The surface this nanobody covers on DNA-directed RNA polymerase subunit epsilon from Streptococcus sanguinis is built mainly from helices and neighbouring strands, with hydrophobic side chains set among charged ones.

Target sequence: MIYKVFYQETKERSPRREKTRALYLEIEAANELEGRIQARKLIEENTPYNIEFIELLSDKHLEYEKESGTFELTEF

Starting nanobody: QVQLVESGGGMVQPGGSLRLSCAASGFTFITDSDHWVRRAPGKGPEWVSTISSNYRYWSYADSVEGRFTISRDNAKNTLYLQMNSLKPEDTALYYCAKEVEDESGETLVYWGQGTQVTVSS

Backbone model:
């Protein structure tokens, strides 16, 4: 499963003006919710990022992300 | 004591609409995201939708996108699912789930008991 993680690089408590960035993770999990939990843990263990949201990309949405030309999987 | 209570299920004809609610109480920890998950007869759980606690992000399974709308009201601590253009394949027991981060940083998931949605002609 492919998850799009929306995040900010600062650790500020209220990062209202921080730019939200995205990265993409491939996660093997039994279900969508378990995959979200694994994705969160992976980011928390390897980065100082503030996670804004973790989105499971459907096949349709993944295709749109690839067509945009900015899609690249992150590996730790 | 964490408690989640779903409501709003029932019987409806194809093309009809229902609005599900999930009232949450007993939380003393930071919540992260809320989910709707459904289980059709003889099937495994199917994720339906997710919304972030700050209202800024949401996502849907392809099978419901464009027909279902997730929302929440933080003042009432209540999660909603507006279901429009209902189809027989939407027949399922619908559960809400809440991700909660405890004081030690562990993520826990709490589940409601479910509310039945039946779509039949």
């Amino acid at each position: 499963m492919i998850y799009k993680v929306f995040y900010q690089e600062t650790k500020e408590r209220s990062p209202r003006r921080e730019k939200t960035r995205a990265l993409y993770l491939e996660i093997e999990a039994a279900n969508e919710l378990e995959g979200r939990i694994q994705a969160r843990k992976l980011i928390e263990e390897n980065t100082p990022y503030n996670i804004e949201f973790i989105e499971l990309l459907s096949d349709k949405h993944l295709e749109y992300e690839k067509e945009s030309g900015t899609f690249e999987l992150t590996e730790f | 004591q964490v408690q989640l209570v779903e409501s709003g299920g029932g019987m409806v004809q194809p093309g009809g609409s229902l609005r599900l609610s999930c009232a949450a109480s007993g939380f003393t920890f930071i919540t992260d995201s809320d989910h709707w998950v459904r289980r059709a007869p003889g099937k495994g759980p199917e994720w339906v939708s997710t919304i972030s606690s700050n209202y800024r992000y949401w996502s849907y399974a392809d099978s419901v996108e464009g027909r279902f709308t997730i929302s929440r009201d933080n003042a009432k601590n209540t999660l909603y699912l507006q279901m429009n253009s209902l189809k027989p394949e939407d027949t399922a027991l619908y559960y809400c789930a809440k991700e909660v981060e405890d004081e030690s940083g562990e993520t826990l998931v709490y589940w409601g008991q479910g509310t039945q949605v039946t779509v039949s002609s």

Every binding verdict here, like every structure, comes from computation rather than measurement. Numbering is sequential along each chain, not by an antibody scheme, and residues are the binder's unless marked as the target's. Each variant is made from the current lead, initially the starting nanobody.

## Trp58 to Thr

Trp58 in CDR2 grazes target Phe53. Is a Thr variant predicted to bind at least as well as the current lead?

Result: No, it falls short. Thr58 makes no steady contact. Asp62 gains contacts with target Ser58 and Lys60, but salt bridges to target Glu52 and Arg40 disappear, so the large ring may help position other residues.

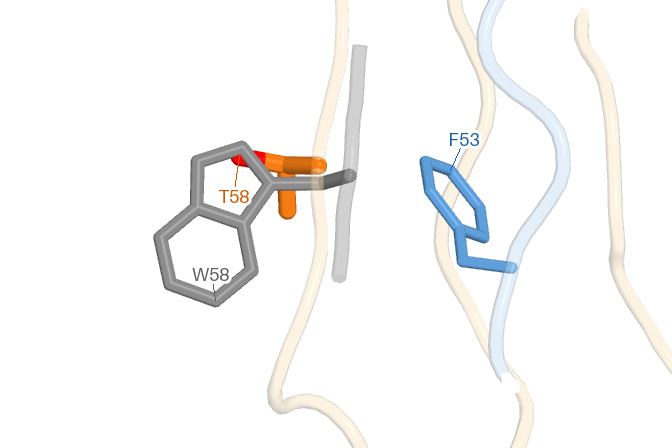
Trp58 to Thr near target Phe53, with the old side chain gray, the new one orange and target residues blue. Only one of the repeated predictions is pictured each time, with dashes for its possible hydrogen bonds; the discussion ignores those that don't recur across predictions.

## Asp32 to Leu

Asp32 in CDR1 forms a salt bridge with target Arg40. Does Leu make a better predicted binder?

Result: Yes, and it becomes the current lead. Leu32 packs against target Arg40, whose hydrocarbon stem may offer more here than an ion pair competing with water.

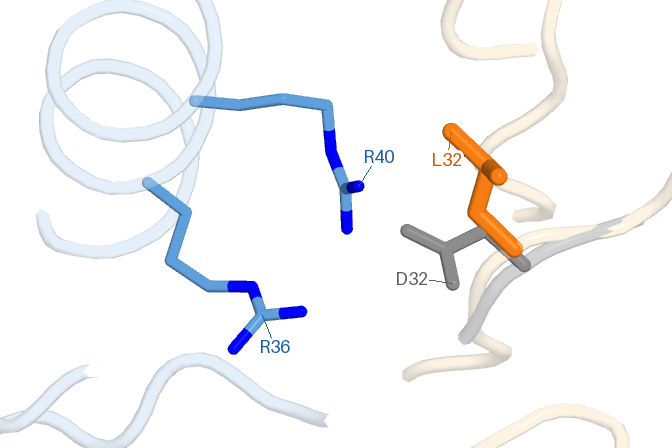
Asp32 to Leu beside target Arg36 and Arg40.

## Thr107 to Trp

Thr107 in CDR3 rests against target Ile37. Is the Trp variant predicted to bind less or more avidly?

Result: About equally, so Thr stays. Trp107 reaches target Ile37, Arg40, Lys41 and Glu44, but the wider coverage brings no clear gain.

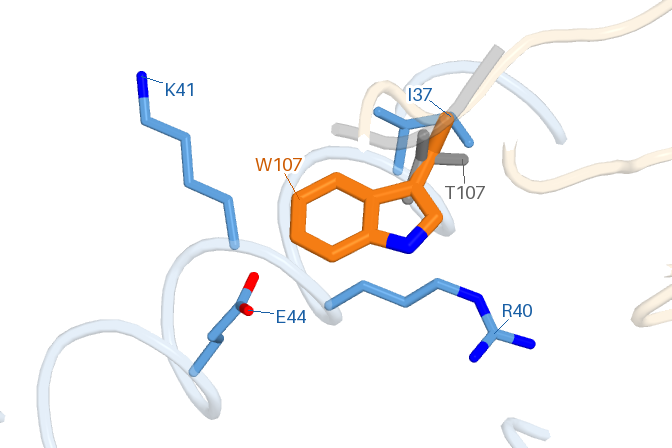
Thr107 to Trp beside target Ile37, Arg40, Lys41 and Glu44.

## Thr107 to Tyr

If the same Thr107, touching target Ile37, became Tyr, would predicted binding strengthen?

Result: Yes, and the mutation is kept. Tyr107 covers the same residues as Trp and hydrogen-bonds to target Glu44, while Glu99 gains contact with target Ile37. The smaller ring with its polar tip probably fits this helix better.

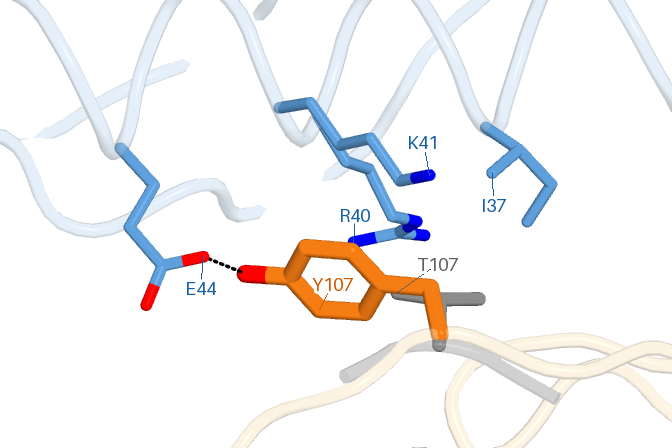
Thr107 to Tyr beside target Ile37, Arg40, Lys41 and Glu44.

## Tyr107 to Ile

Tyr107 now spans target Ile37, Arg40, Lys41 and Glu44. Does Ile leave predicted affinity intact?

Result: No, it drops sharply. Ile107 keeps the first three contacts but loses target Glu44. A branched hydrophobic side chain apparently cannot replace tyrosine's reach.

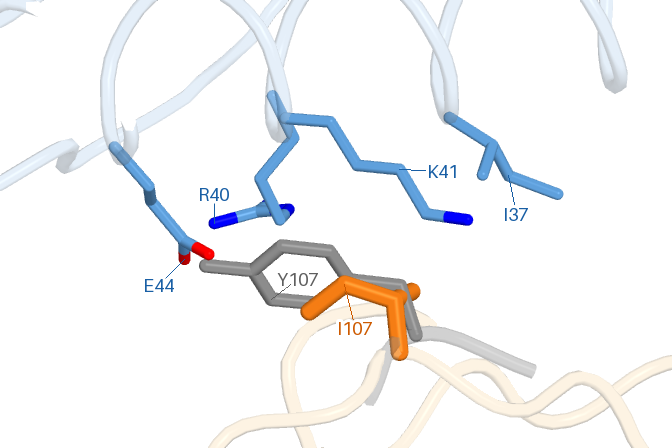
Tyr107 to Ile beside target Ile37, Arg40, Lys41 and Glu44.

## Thr50 to Tyr

Thr50 in CDR2 sits against target Phe53. Does a Tyr variant at least match the current lead in predicted binding?

Result: No, it falls far short. The binder cannot be placed reliably, perhaps because this position has no room for a ring.

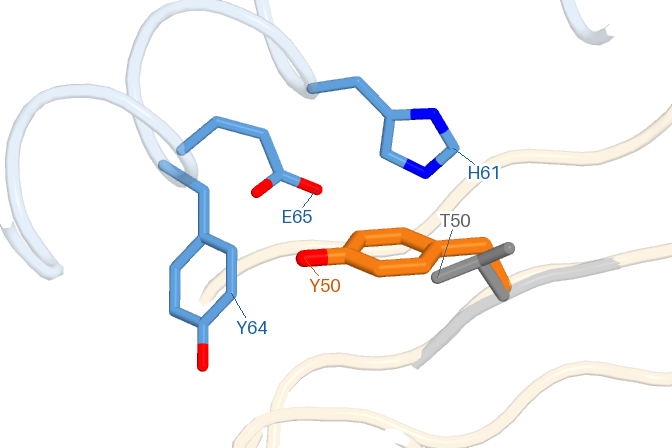
Thr50 to Tyr, with the old binder laid onto the new pose near target His61, Tyr64 and Glu65.

## Gly105 to Lys

Gly105 in CDR3 just brushes target Glu44. Does Lys improve predicted binding?

Result: No, it is about the same, and Gly stays. Lys105 packs against target Glu44 and forms a salt bridge with it, but the cost of ordering a flexible side chain may cancel the benefit.

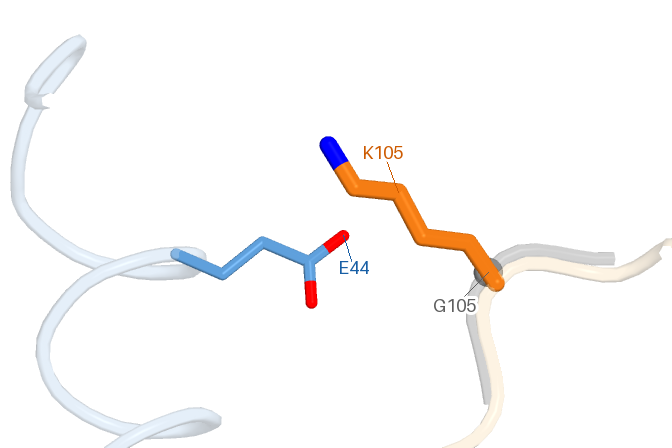
Gly105 to Lys beside target Glu44.

## Tyr107 to Glu

Tyr107 lies along the helix and hydrogen-bonds to target Glu44. Is the Glu variant expected to bind less or more avidly?

Result: Far less avidly. Glu107 packs only against target Arg40 and brings its negative charge near target Glu44. Lost packing and repulsion likely outweigh a new salt bridge from Glu106 to target Lys41.

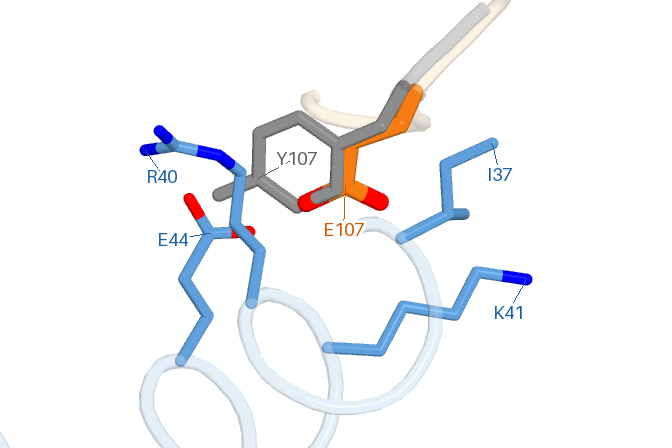
Tyr107 to Glu beside target Ile37, Arg40, Lys41 and Glu44.

## Ser33 to Asn

Ser33 in CDR1 hydrogen-bonds to target Arg36. Would Asn strengthen modelled binding?

Result: No, it weakens greatly, and no dependable binding arrangement emerges. Asn can also form hydrogen bonds, but its larger amide may not fit where the hydroxyl does.

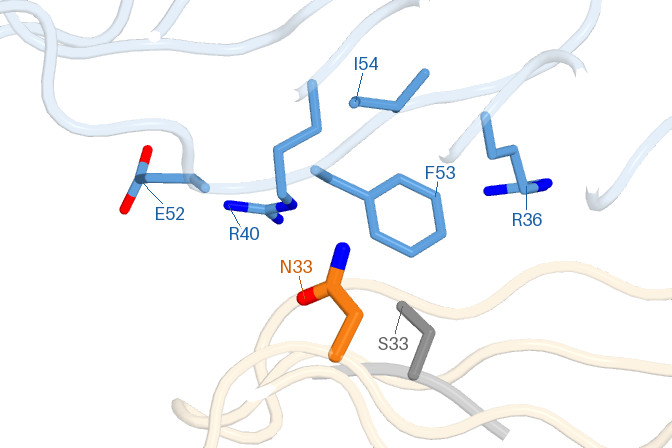
Ser33 to Asn with target Arg36, Arg40, Glu52, Phe53 and Ile54.

## Ala97 to Met

Ala97, at the base of CDR3, lightly touches target Leu33. Does Met preserve predicted affinity?

Result: No, it falls steeply. Met97, Val37 and Trp47 now pack against target Leu33, but His35 loses that contact, Leu32 leaves target Arg40, and Ser33 loses its hydrogen bond. The added bulk seems to displace CDR1.

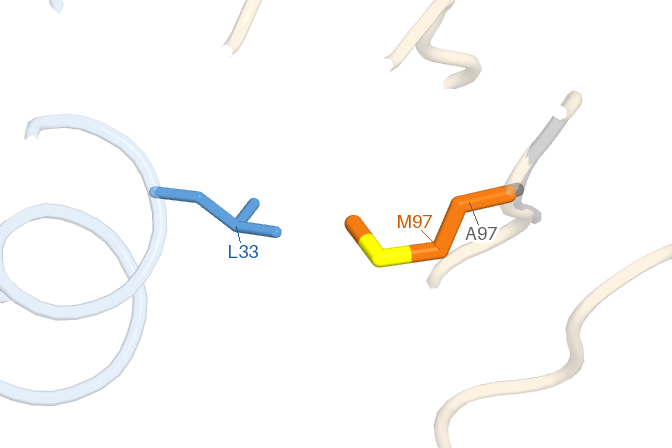
Ala97 to Met near target Leu33, with the old binder laid onto the new pose.

## Tyr107 to Leu

Tyr107 stretches from target Ile37 to target Glu44. Is a Leu variant predicted to be at least as good?

Result: No, it is far worse. Leu107 touches only target Arg40, again suggesting that hydrophobicity alone is insufficient.

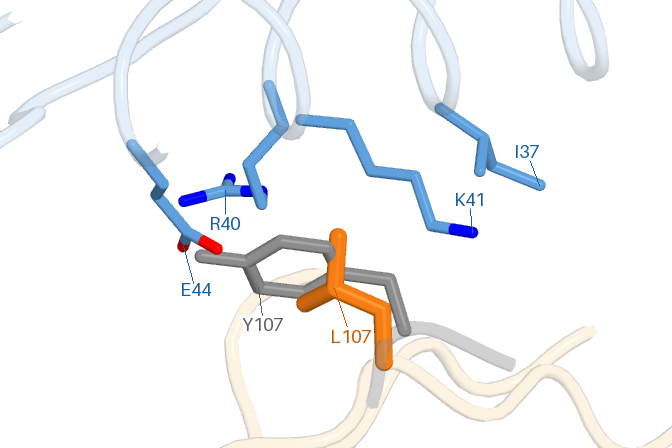
Tyr107 to Leu beside target Ile37, Arg40, Lys41 and Glu44.

## Tyr57 to Gly

Tyr57 in CDR2 lies across target Phe6, Glu52 and Phe53. Does Gly make a better predicted binder?

Result: No, a much worse one, whose placement is uncertain. Removing the ring probably takes away an anchor on the target's strands, and glycine may also loosen the loop.

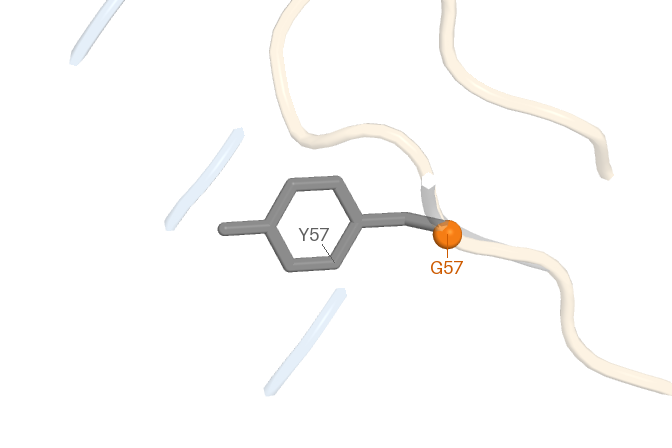
Tyr57 to Gly, with the old binder laid onto the new pose and no target residue close enough to draw.

## Tyr107 to Arg

Tyr107 contacts target Ile37, Arg40, Lys41 and Glu44. Is the Arg variant predicted to bind less or more avidly?

Result: Much less avidly, with no trustworthy model of the complex. Arg could in principle pair with target Glu44, but target Arg40 and Lys41 may repel it.

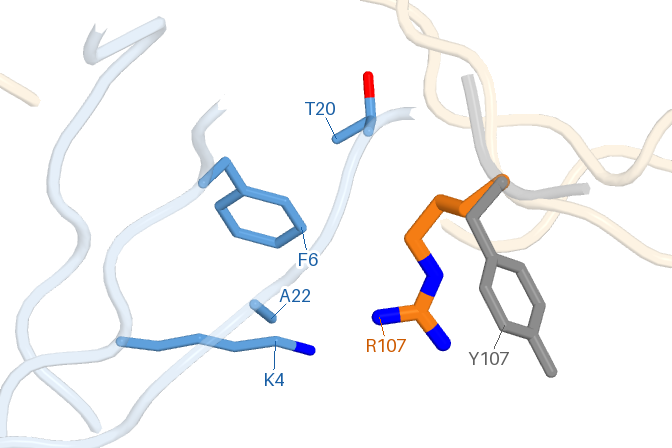
Tyr107 to Arg, with the old binder laid onto the new pose near target Lys4, Phe6, Thr20 and Ala22.

## Asp34 to Thr

Asp34 in CDR1 has no lasting target contact. Would Thr strengthen predicted binding?

Result: No, it weakens greatly. Thr34 makes no steady contact either, yet target Arg36 loses both its hydrogen bond with Ser33 and its salt bridge with Glu99. Asp34 may support the loop shapes that align those partners.

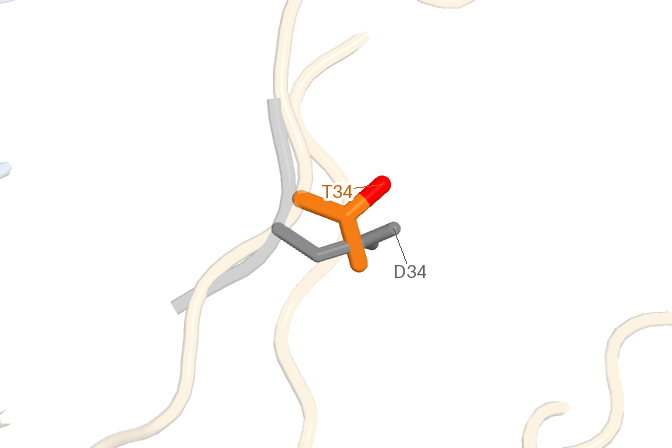
Asp34 to Thr, with no target residue close enough to draw.

## Thr50 to Leu

Thr50 touches target Phe53. Does Leu leave computed affinity intact?

Result: No, it drops heavily, and the binder's position is unresolved. Together with the Tyr variant, this suggests a need for threonine's small size, and possibly its short-reaching hydroxyl.

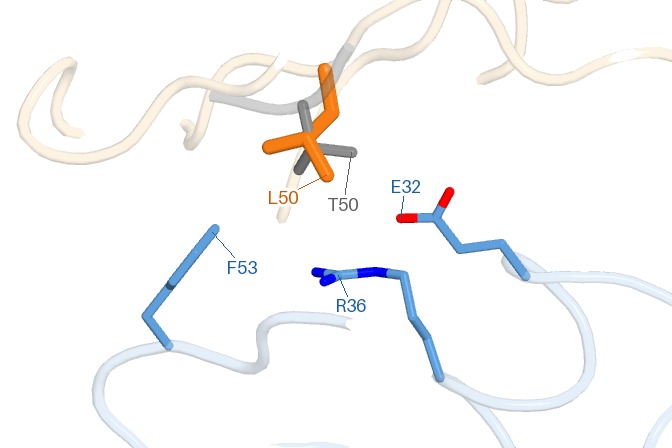
Thr50 to Leu near target Glu32, Arg36 and Phe53.

## Phe29 to Ser

Phe29 in CDR1 makes no consistent target contact. Does a Ser variant at least equal the current lead in predicted binding?

Result: Yes, it surpasses it and is carried forward. Ser29 also lacks a steady contact, while framework Trp47 regains a contact with target Leu56 that was lost with Asp32 to Leu. The effect may be indirect, as the contacts do not clearly explain it.

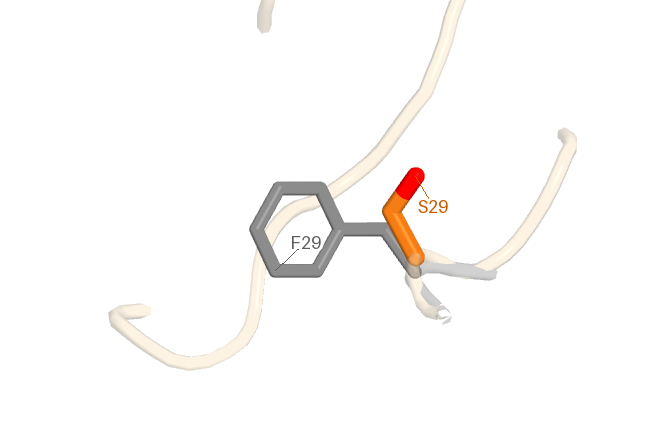
Phe29 to Ser, with no target residue close enough to draw.

## Tyr107 to Thr

In the current lead, Tyr107 still covers target Ile37, Arg40, Lys41 and Glu44, though without the hydrogen bond. Does returning to Thr improve predicted binding?

Result: No, it becomes far worse. Thr107 only skims the helix, and Ser33, His35 and Glu99 lose interactions with target Arg36. Tyrosine's fit, beyond any single hydrogen bond, appears to steady the wider interface.

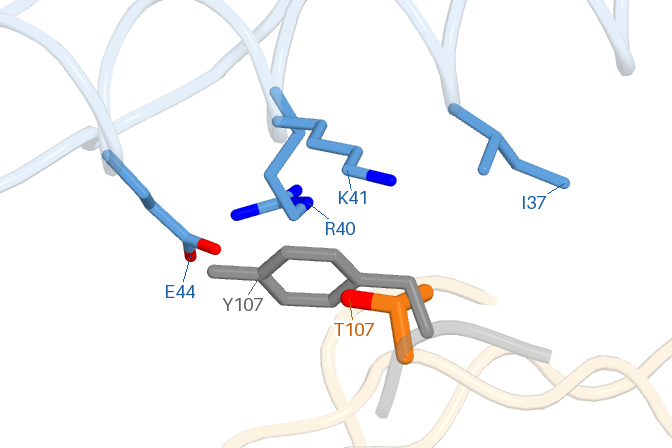
Tyr107 to Thr beside target Ile37, Arg40, Lys41 and Glu44.

## What the target wants

The best design carries Phe29 to Ser, Asp32 to Leu and Thr107 to Tyr. It is predicted to bind far better than the start, with moderate confidence in the modelled interface.

Final sequence: QVQLVESGGGMVQPGGSLRLSCAASGFTSITLSDHWVRRAPGKGPEWVSTISSNYRYWSYADSVEGRFTISRDNAKNTLYLQMNSLKPEDTALYYCAKEVEDESGEYLVYWGQGTQVTVSS

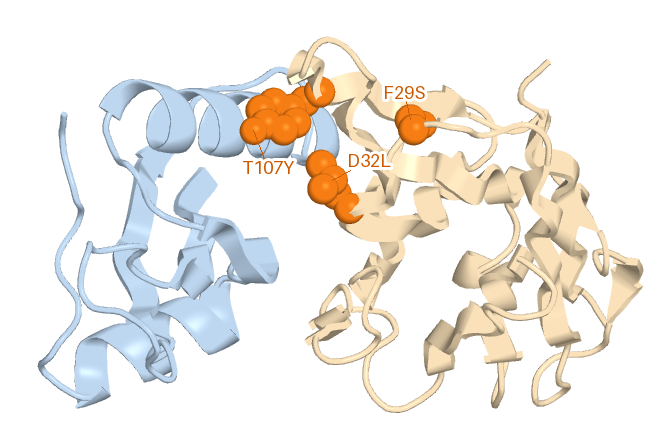
The final complex, with the target pale blue, the binder pale orange and side chains that differ from the start as orange spheres.

Along the target's helix, the predictions favor Tyr107 across target Ile37, Arg40, Lys41 and Glu44, and nonpolar Leu32 against target Arg40. Small, polar Ser33 hydrogen-bonds to target Arg36, and acidic Glu99 pairs with both arginines. On the strands, they favor aromatic Tyr57 and compact Thr50 against target Phe53. His35 and Trp111 cover target Leu33, and Arg56 pairs with target Glu52, though these three, like Glu99, are not varied here. Outside direct contact, Asp34 is preferred to Thr, and Ser29 to Phe.

The predictions disfavor larger side chains at binder positions 33, 50 and 97, loss of the rings at 57 and 58, and small, aliphatic or charged replacements for Tyr107. Extra contacts alone, as with Trp107 or Lys105, need not improve predicted binding.